# A nanobody against a bacterial Rieske protein

Our target is a Rieske (2Fe-2S) protein from a Cytophagales bacterium, or possibly one domain of it.

Target sequence: MHWIKLFVSEVEALQFFEKQKFFTLGVNDQKVCIARFGASFYGFKSRCPHAGVSLSEGYINDNLEVVCPLHGYRFSLLDGREVSGHNCHLPIYPIEIRSDGVFLGWY

Starting nanobody: QVQLQESGGGLVQAGGSLRLSCAASGSTVSRNIVTWYRQAPGKQREWVATMFIGGYPSYASSVEGRFTLSRDNAKNTVYLQMNSLKPEDTAVYYCNLFDGADEYWGQGTQVTVSS

A model of the two together, with the target as the first chain:
Amino acid sequence: MHWIKLFVSEVEALQFFEKQKFFTLGVNDQKVCIARFGASFYGFKSRCPHAGVSLSEGYINDNLEVVCPLHGYRFSLLDGREVSGHNCHLPIYPIEIRSDGVFLGWY
Amino acid sequence: QVQLQESGGGLVQAGGSLRLSCAASGSTVSRNIVTWYRQAPGKQREWVATMFIGGYPSYASSVEGRFTLSRDNAKNTVYLQMNSLKPEDTAVYYCNLFDGADEYWGQGTQVTVSS
């Protein structure tokens, strides 16, 4: 697993997410989204597993689920499970807050 | 405040090489995420390669093995070495810098690969 530094500090990351819902970046042909919910950060694949639209065009609801803008599928940001029981799964990537930055775990 | 200047584009035959430069002022390339994108006529902008903080490189599969990122901290410049160029690599190449708060874009440099 590779740890990729996204921000030089937690403060920098929090300041970014005061202005933006999502931070989107490319890693090895994959688009990854990072979002804040409360004091924590969550990484997930940008492409909706159902219809392939970008989840950065959606939103995060109060249940820590990202909502796909096309068909309203909801995916848990904890484990990627589609909450209505459809057989599709959103890849989730770990985010670590360290003394020297905020890092994305990449396989 | 932050400014990016791309250079090194041009016309080259297939199989040839070019090195693009992204020179930054008002921000330090080694402390920020620097990304190359490209856009061909009639197409959406495509991610090409990213130099992360600390120098970890990442490449799109279409260019991996042919393109190489490097950085010269003394010149505050990120390079994209493009080898084994194909006509499909023809595009305007843009440099992007993310400083943890905002994104900054250069004006782009044209790369044309003839068959």

The site spans strands bearing target Ile4, Lys5, Phe7, Phe23, Leu25 and Gly26, helical Phe16, and a loop with Asn28 and Asp29. Numbering is sequential along each chain, without an antibody scheme. All structures and binding effects here are model predictions, not experimental findings.

We build each variant on the best design so far, the template, and compare the two. Mutations are always in the nanobody.

## CDR2 and CDR3 on the hydrophobic surface

We begin with F52Y/F98W. Phe52 in CDR2 rests on target Ile4 and Leu25, and Phe98 in CDR3 on target Phe7, Phe16 and Phe23. Computed binding goes down sharply, and no reliable pose emerges. Larger rings may fit poorly, but we cannot tell which is responsible.

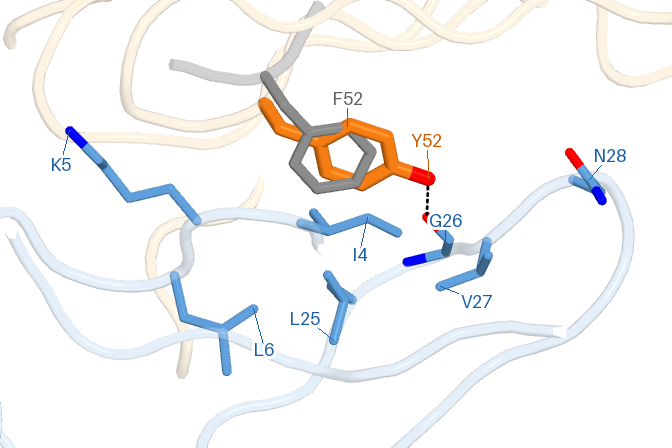
F52Y near target Ile4 and Leu25, with the old side chain gray, the new one orange and target residues blue. In every panel, a dashed line is a polar contact in that particular model; the description keeps to bonds found in a majority of the models.

F98Y adds just a hydroxyl to the ring among those three target phenylalanines. It is predicted to bind much worse, with an uncertain pose. In this template, the polar group may be hard to accommodate.

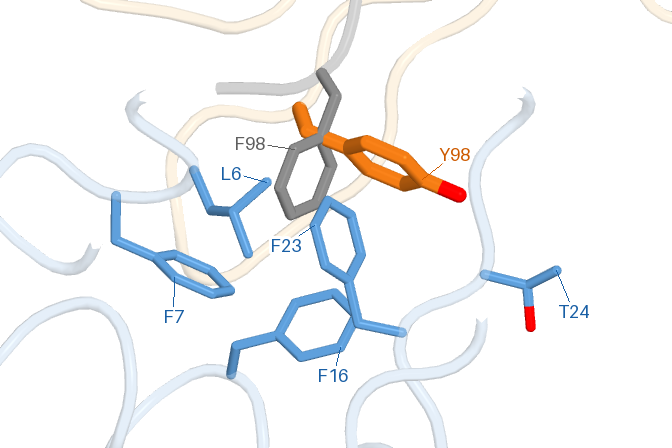
F98Y beside target Phe7, Phe16 and Phe23.

I53V shortens a CDR2 side chain lying against target Lys5. The calculation strongly disfavors it and cannot place the binder reliably. Isoleucine's extra carbon may provide needed packing.

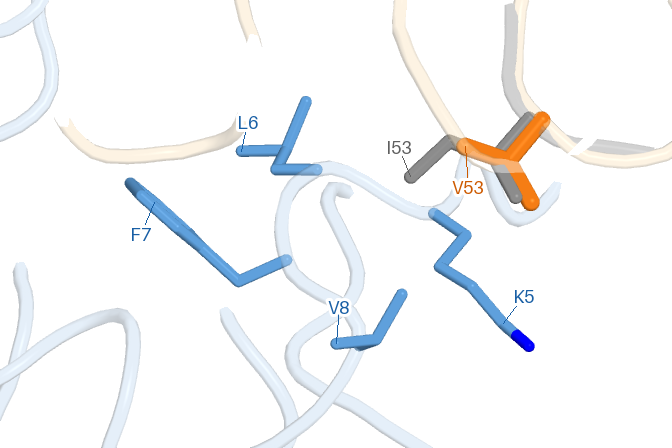
I53V, overlaid on the template pose, near target Lys5 and Phe7.

## CDR2 at the target's Asn28 loop

Next comes S58K/Y59W. Ser58 hydrogen bonds to target Asn28, including its backbone, while Tyr59 only grazes target Asn28 and Asp29. The pair scores far below the template, without a dependable pose. Either larger residue could crowd this loop.

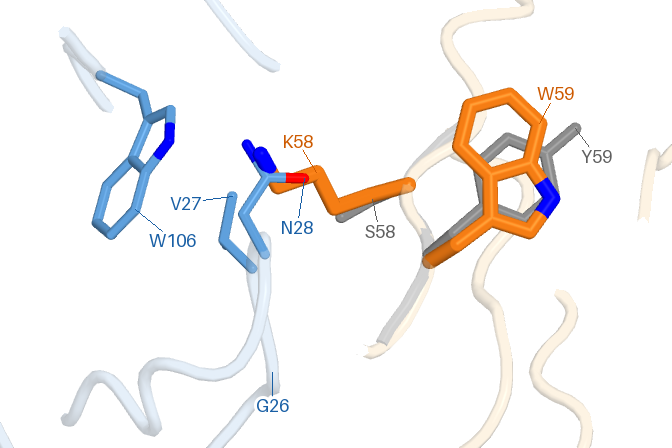
S58K/Y59W, overlaid on the template pose, near target Gly26 and Asn28.

S58H changes only the serine bonded to target Asn28. It is expected to reduce affinity greatly, and the pose is unresolved. Histidine can hydrogen bond too, so size or geometry is the likelier problem.

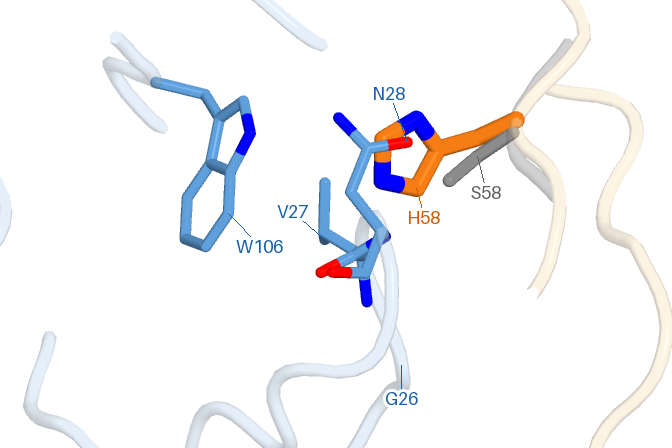
S58H, overlaid on the template pose, near target Val27 and Asn28.

## CDR3 and CDR1 by the helical residues

Now consider F98Y/D99E. Phe98 sits among the target phenylalanines, and Asp99 just brushes target Glu12. Computed binding goes up sharply, and this becomes the template.

Tyr98 lies against target Phe16, Gln20 and Phe23, while Glu99 makes no lasting contact. In CDR1, Arg31 gains packing on target Val8 and a salt bridge to Glu12, and Ile33 reaches target Leu25. Trp47 and Ser58 each give up an interaction with target Asn28, and Phe52 leaves target Leu25.

Since F98Y alone fares badly, D99E makes the difference when tyrosine is present, though it is never tested alone. Its contacts do not explain why; perhaps the pair reseats CDR3.

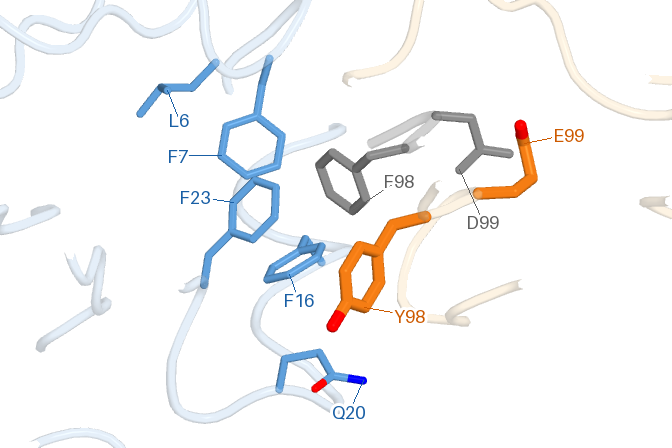
F98Y/D99E with target Phe16, Gln20 and Phe23.

R31F/A101I replaces the arginine paired with target Glu12 and an alanine that touches target Phe16 and Lys19 and bonds through its backbone to Gln20. The variant is predicted to bind far worse. Phe31 hardly reaches target Val8, and Ile101 meets target Gln15, Phe16 and Lys19. The salt bridge and backbone bond vanish, as do the contacts of Ile33 with target Leu25 and Tyr56 with target Asn28. The added grease apparently cannot repay these losses.

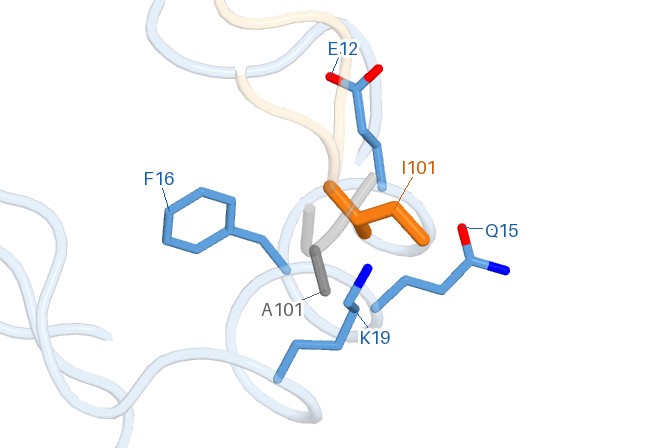
A101I beside target Gln15, Phe16 and Lys19.

Y98V removes the ring lying on target Phe16, Gln20 and Phe23. It scores far below the template and has no trustworthy pose. Valine is probably too short to cover this patch.

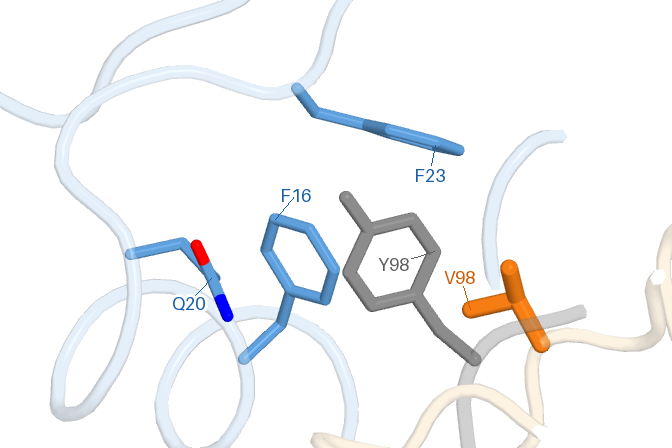
Y98V facing target Phe16, Gln20 and Phe23.

## CDR2 and CDR1 along the strands

F52L/Y56I exchanges two CDR2 rings for aliphatic chains. Phe52 now touches target Ile4 and Leu6, while Tyr56 touches target Ile4 and hydrogen bonds to Asn28. The pair is strongly disfavored by the calculation, with no settled pose. Lost packing around target Ile4 is plausible, from either mutation.

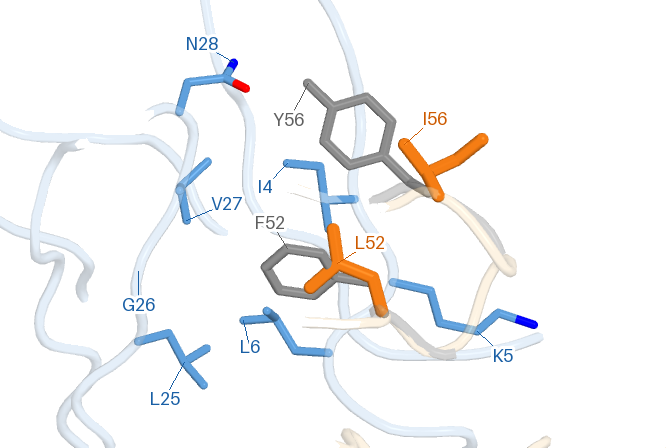
F52L/Y56I, overlaid on the template pose, near target Ile4, Leu6 and Asn28.

In I53F/G100E, the original isoleucine contacts target Lys5, Phe7 and Val8, and the CDR3 glycine skims target Phe16. Computed binding falls steeply, and placement is uncertain. The ring might crowd the strand, or glutamate might strain the loop.

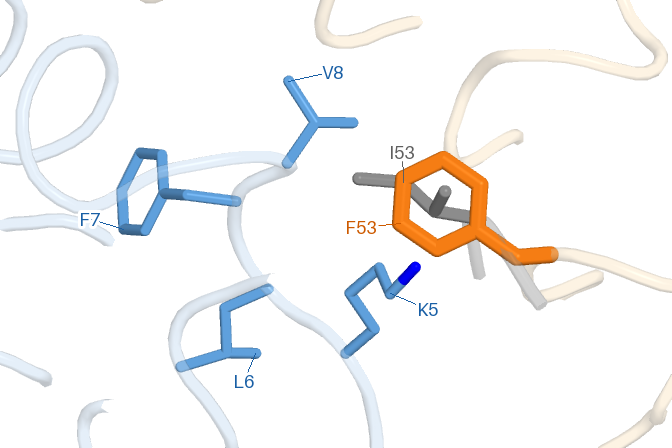
I53F near target Lys5, Phe7 and Val8.

I33L moves a branch in the CDR1 side chain that covers target Leu6, Phe23 and Leu25. It is predicted to bind worse. The pose shifts, taking Leu33 to target Phe7. Phe52 regains target Leu25, but Arg31 loses target Val8 and Glu12, and Trp47 loses target Asp29. Isoleucine's shape seems to help seat the whole binder.

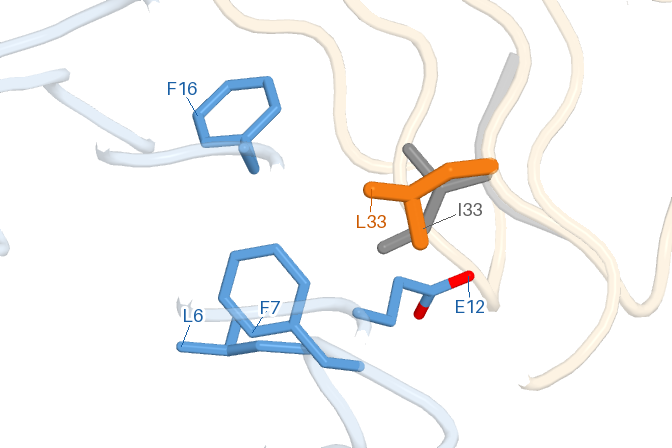
I33L near target Leu6 and Phe7, with the old binder overlaid on the new pose.

I53M puts a flexible, unbranched chain where isoleucine meets target Lys5, Phe7 and Val8. We get a large drop in computed binding and no reliable pose. Hydrophobicity alone appears insufficient.

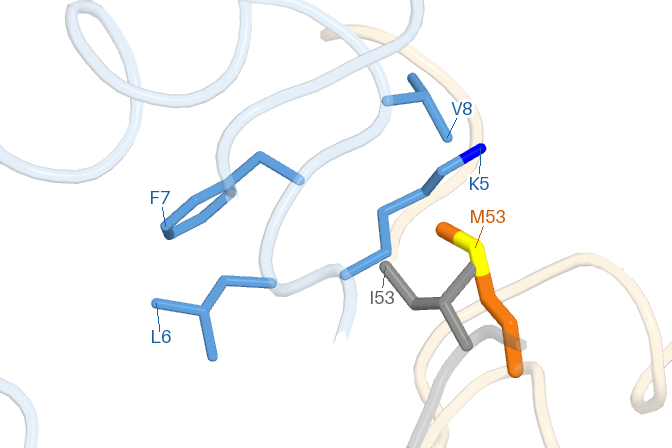
I53M beside target Lys5, Phe7 and Val8.

F52Y, now alone, adds a hydroxyl to the ring on target Ile4 and Leu6. It scores far below the template, with the pose in doubt. This nonpolar surface may offer the hydroxyl neither room nor a partner.

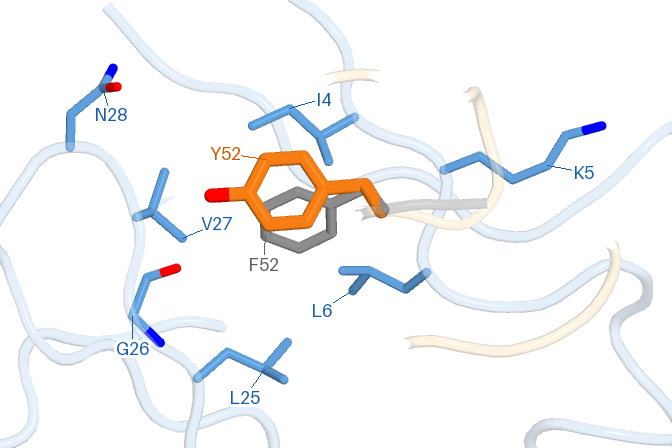
F52Y, overlaid on the template pose, near target Ile4 and Leu6.

I53Y brings a polar ring to the isoleucine's place on target Lys5, Phe7 and Val8. It is expected to reduce affinity greatly, and no firm pose results. With smaller, straighter and aromatic replacements all disfavored, the position seems to select for shape.

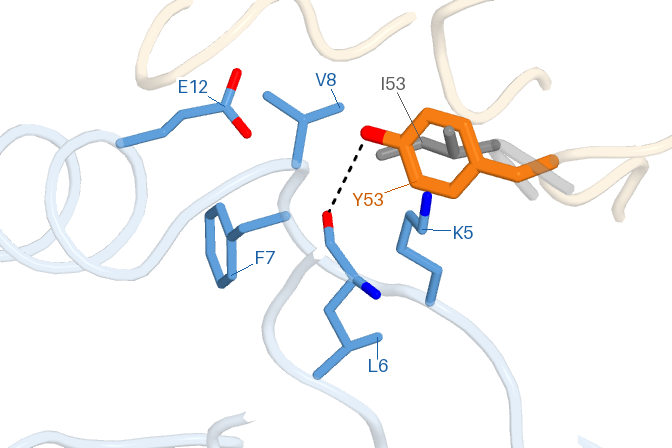
I53Y near target Lys5, Phe7 and Val8.

Y56D swaps the tyrosine that touches target Ile4 and bonds to Asn28 for a short acid. This variant is predicted to bind better and becomes the template. Asp56 loses both interactions and merely grazes target Trp3, so its contacts do not explain the gain. Perhaps less bulk lets CDR2 settle.

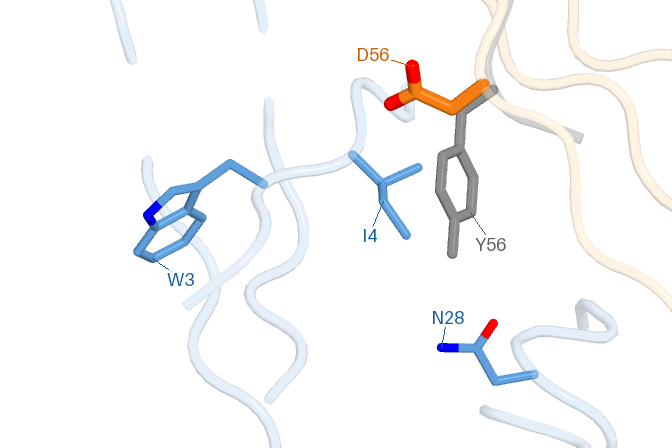
Y56D near target Trp3, Ile4 and Asn28.

F52M/S58L alters the ring, currently on target Ile4 and Leu25, and the serine bonded to the backbone of target Asn28. The calculation strongly disfavors it and finds no convincing pose. Methionine lacks a flat face and leucine a hydroxyl; either could matter.

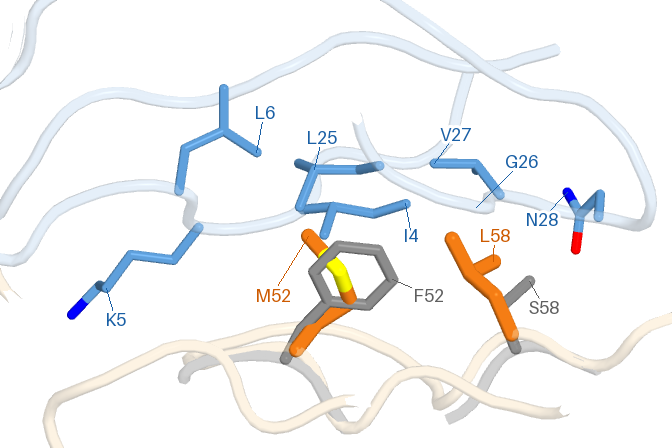
F52M/S58L, overlaid on the template pose, near target Ile4, Leu25 and Asn28.

## Across the CDR loops

R31N/D56F replaces the arginine on target Val8 and Glu12 and the aspartate near target Trp3. Computed binding goes down sharply. Phe56 contacts target Ile4, but Asn31 scarcely reaches target Val8, and Thr50 loses a hydrogen bond to the backbone of target Gly26. The missing salt bridge, the restored bulk or both may be responsible.

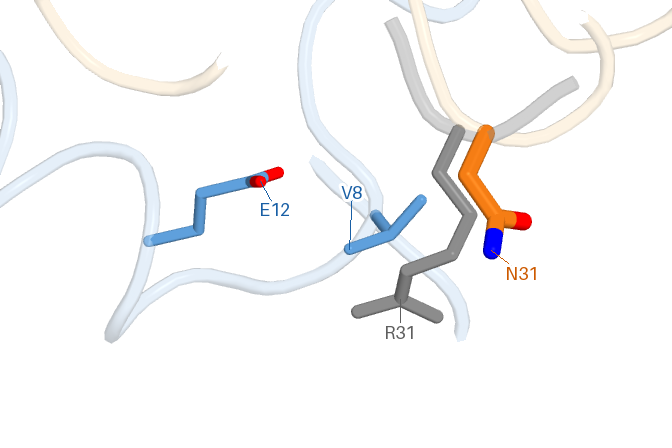
R31N beside target Val8 and Glu12.

G54M/Y98D changes a CDR2 glycine that brushes target Lys5 and the tyrosine on target Phe16, Gln20 and Phe23. It is predicted to bind much worse, with no dependable pose. A charge probably suits that aromatic patch poorly, though losing glycine could also hurt.

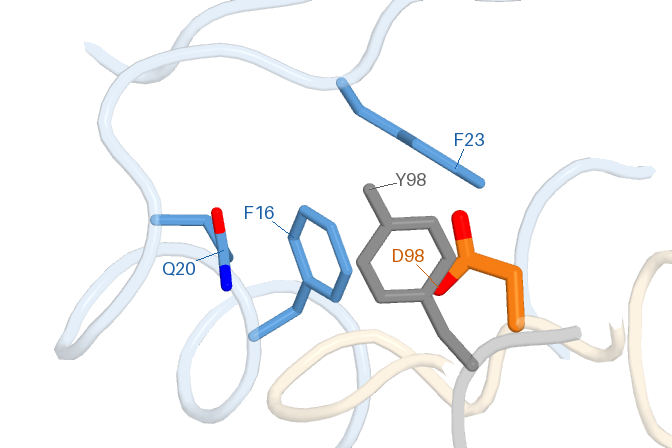
Y98D, overlaid on the template pose, near target Phe16, Gln20 and Phe23.

A101G removes the methyl from the alanine that touches target Phe16 and Lys19 and bonds through its backbone to Gln20. It is expected to enhance affinity, and we keep it. Gly101 gives up the packing but retains the bond. Gly100 gains a backbone hydrogen bond to target Lys19, and Asp102 now leans on that lysine. Glycine likely frees CDR3 to approach the helix.

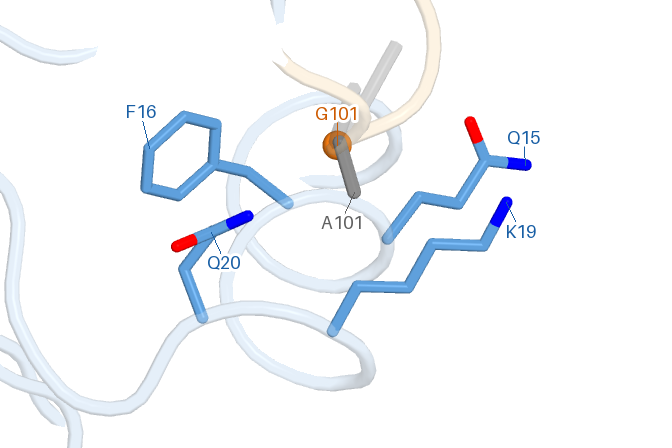
A101G near target Phe16, Lys19 and Gln20.

## The interface as a whole

The best design carries Y56D/F98Y/D99E/A101G. It is predicted to bind far better than the starting nanobody, with a confidently modelled interface.

Final nanobody: QVQLQESGGGLVQAGGSLRLSCAASGSTVSRNIVTWYRQAPGKQREWVATMFIGGDPSYASSVEGRFTLSRDNAKNTVYLQMNSLKPEDTAVYYCNLYEGGDEYWGQGTQVTVSS

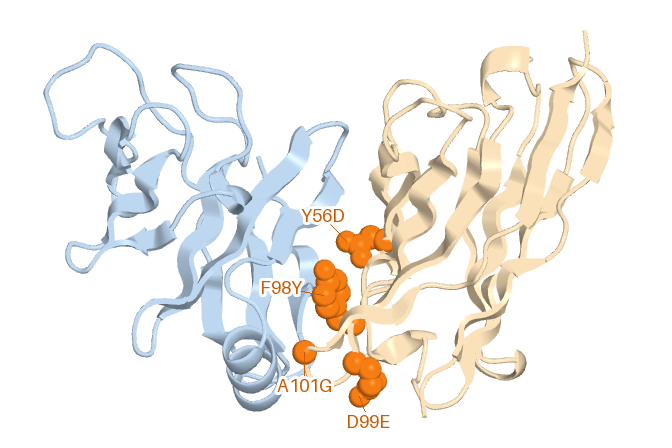
The final complex, with the target pale blue, the binder pale orange and side chains that differ from the start as orange spheres.

So what does this target want? Along its strands, the predictions favor closely fitted hydrophobic side chains: Ile33 on target Leu6, Phe23 and Leu25, Phe52 on target Ile4, and Ile53 on target Lys5, Phe7 and Val8. Target Phe16 and Phe23 appear to want an aromatic at binder position 98, with tyrosine favored in company with Glu99.

Around that core, the favored design pairs Arg31 with target Glu12 and Asp102 with target Lys19, while flexible Gly100 and Gly101 offer their backbones to target Lys19 and Gln20. Small hydroxyl residues, Thr50, Ser58 and Ser61, bond to target Gly26, Asn28 and Asp29 respectively, with framework Trp47 packed alongside.

The predictions argue against reshaping binder positions 33, 52 and 53, enlarging Ser58 or removing the ring at 98. They prefer aspartate to tyrosine at 56 and glycine to alanine at 101, so a side chain that touches the target is not always worth keeping.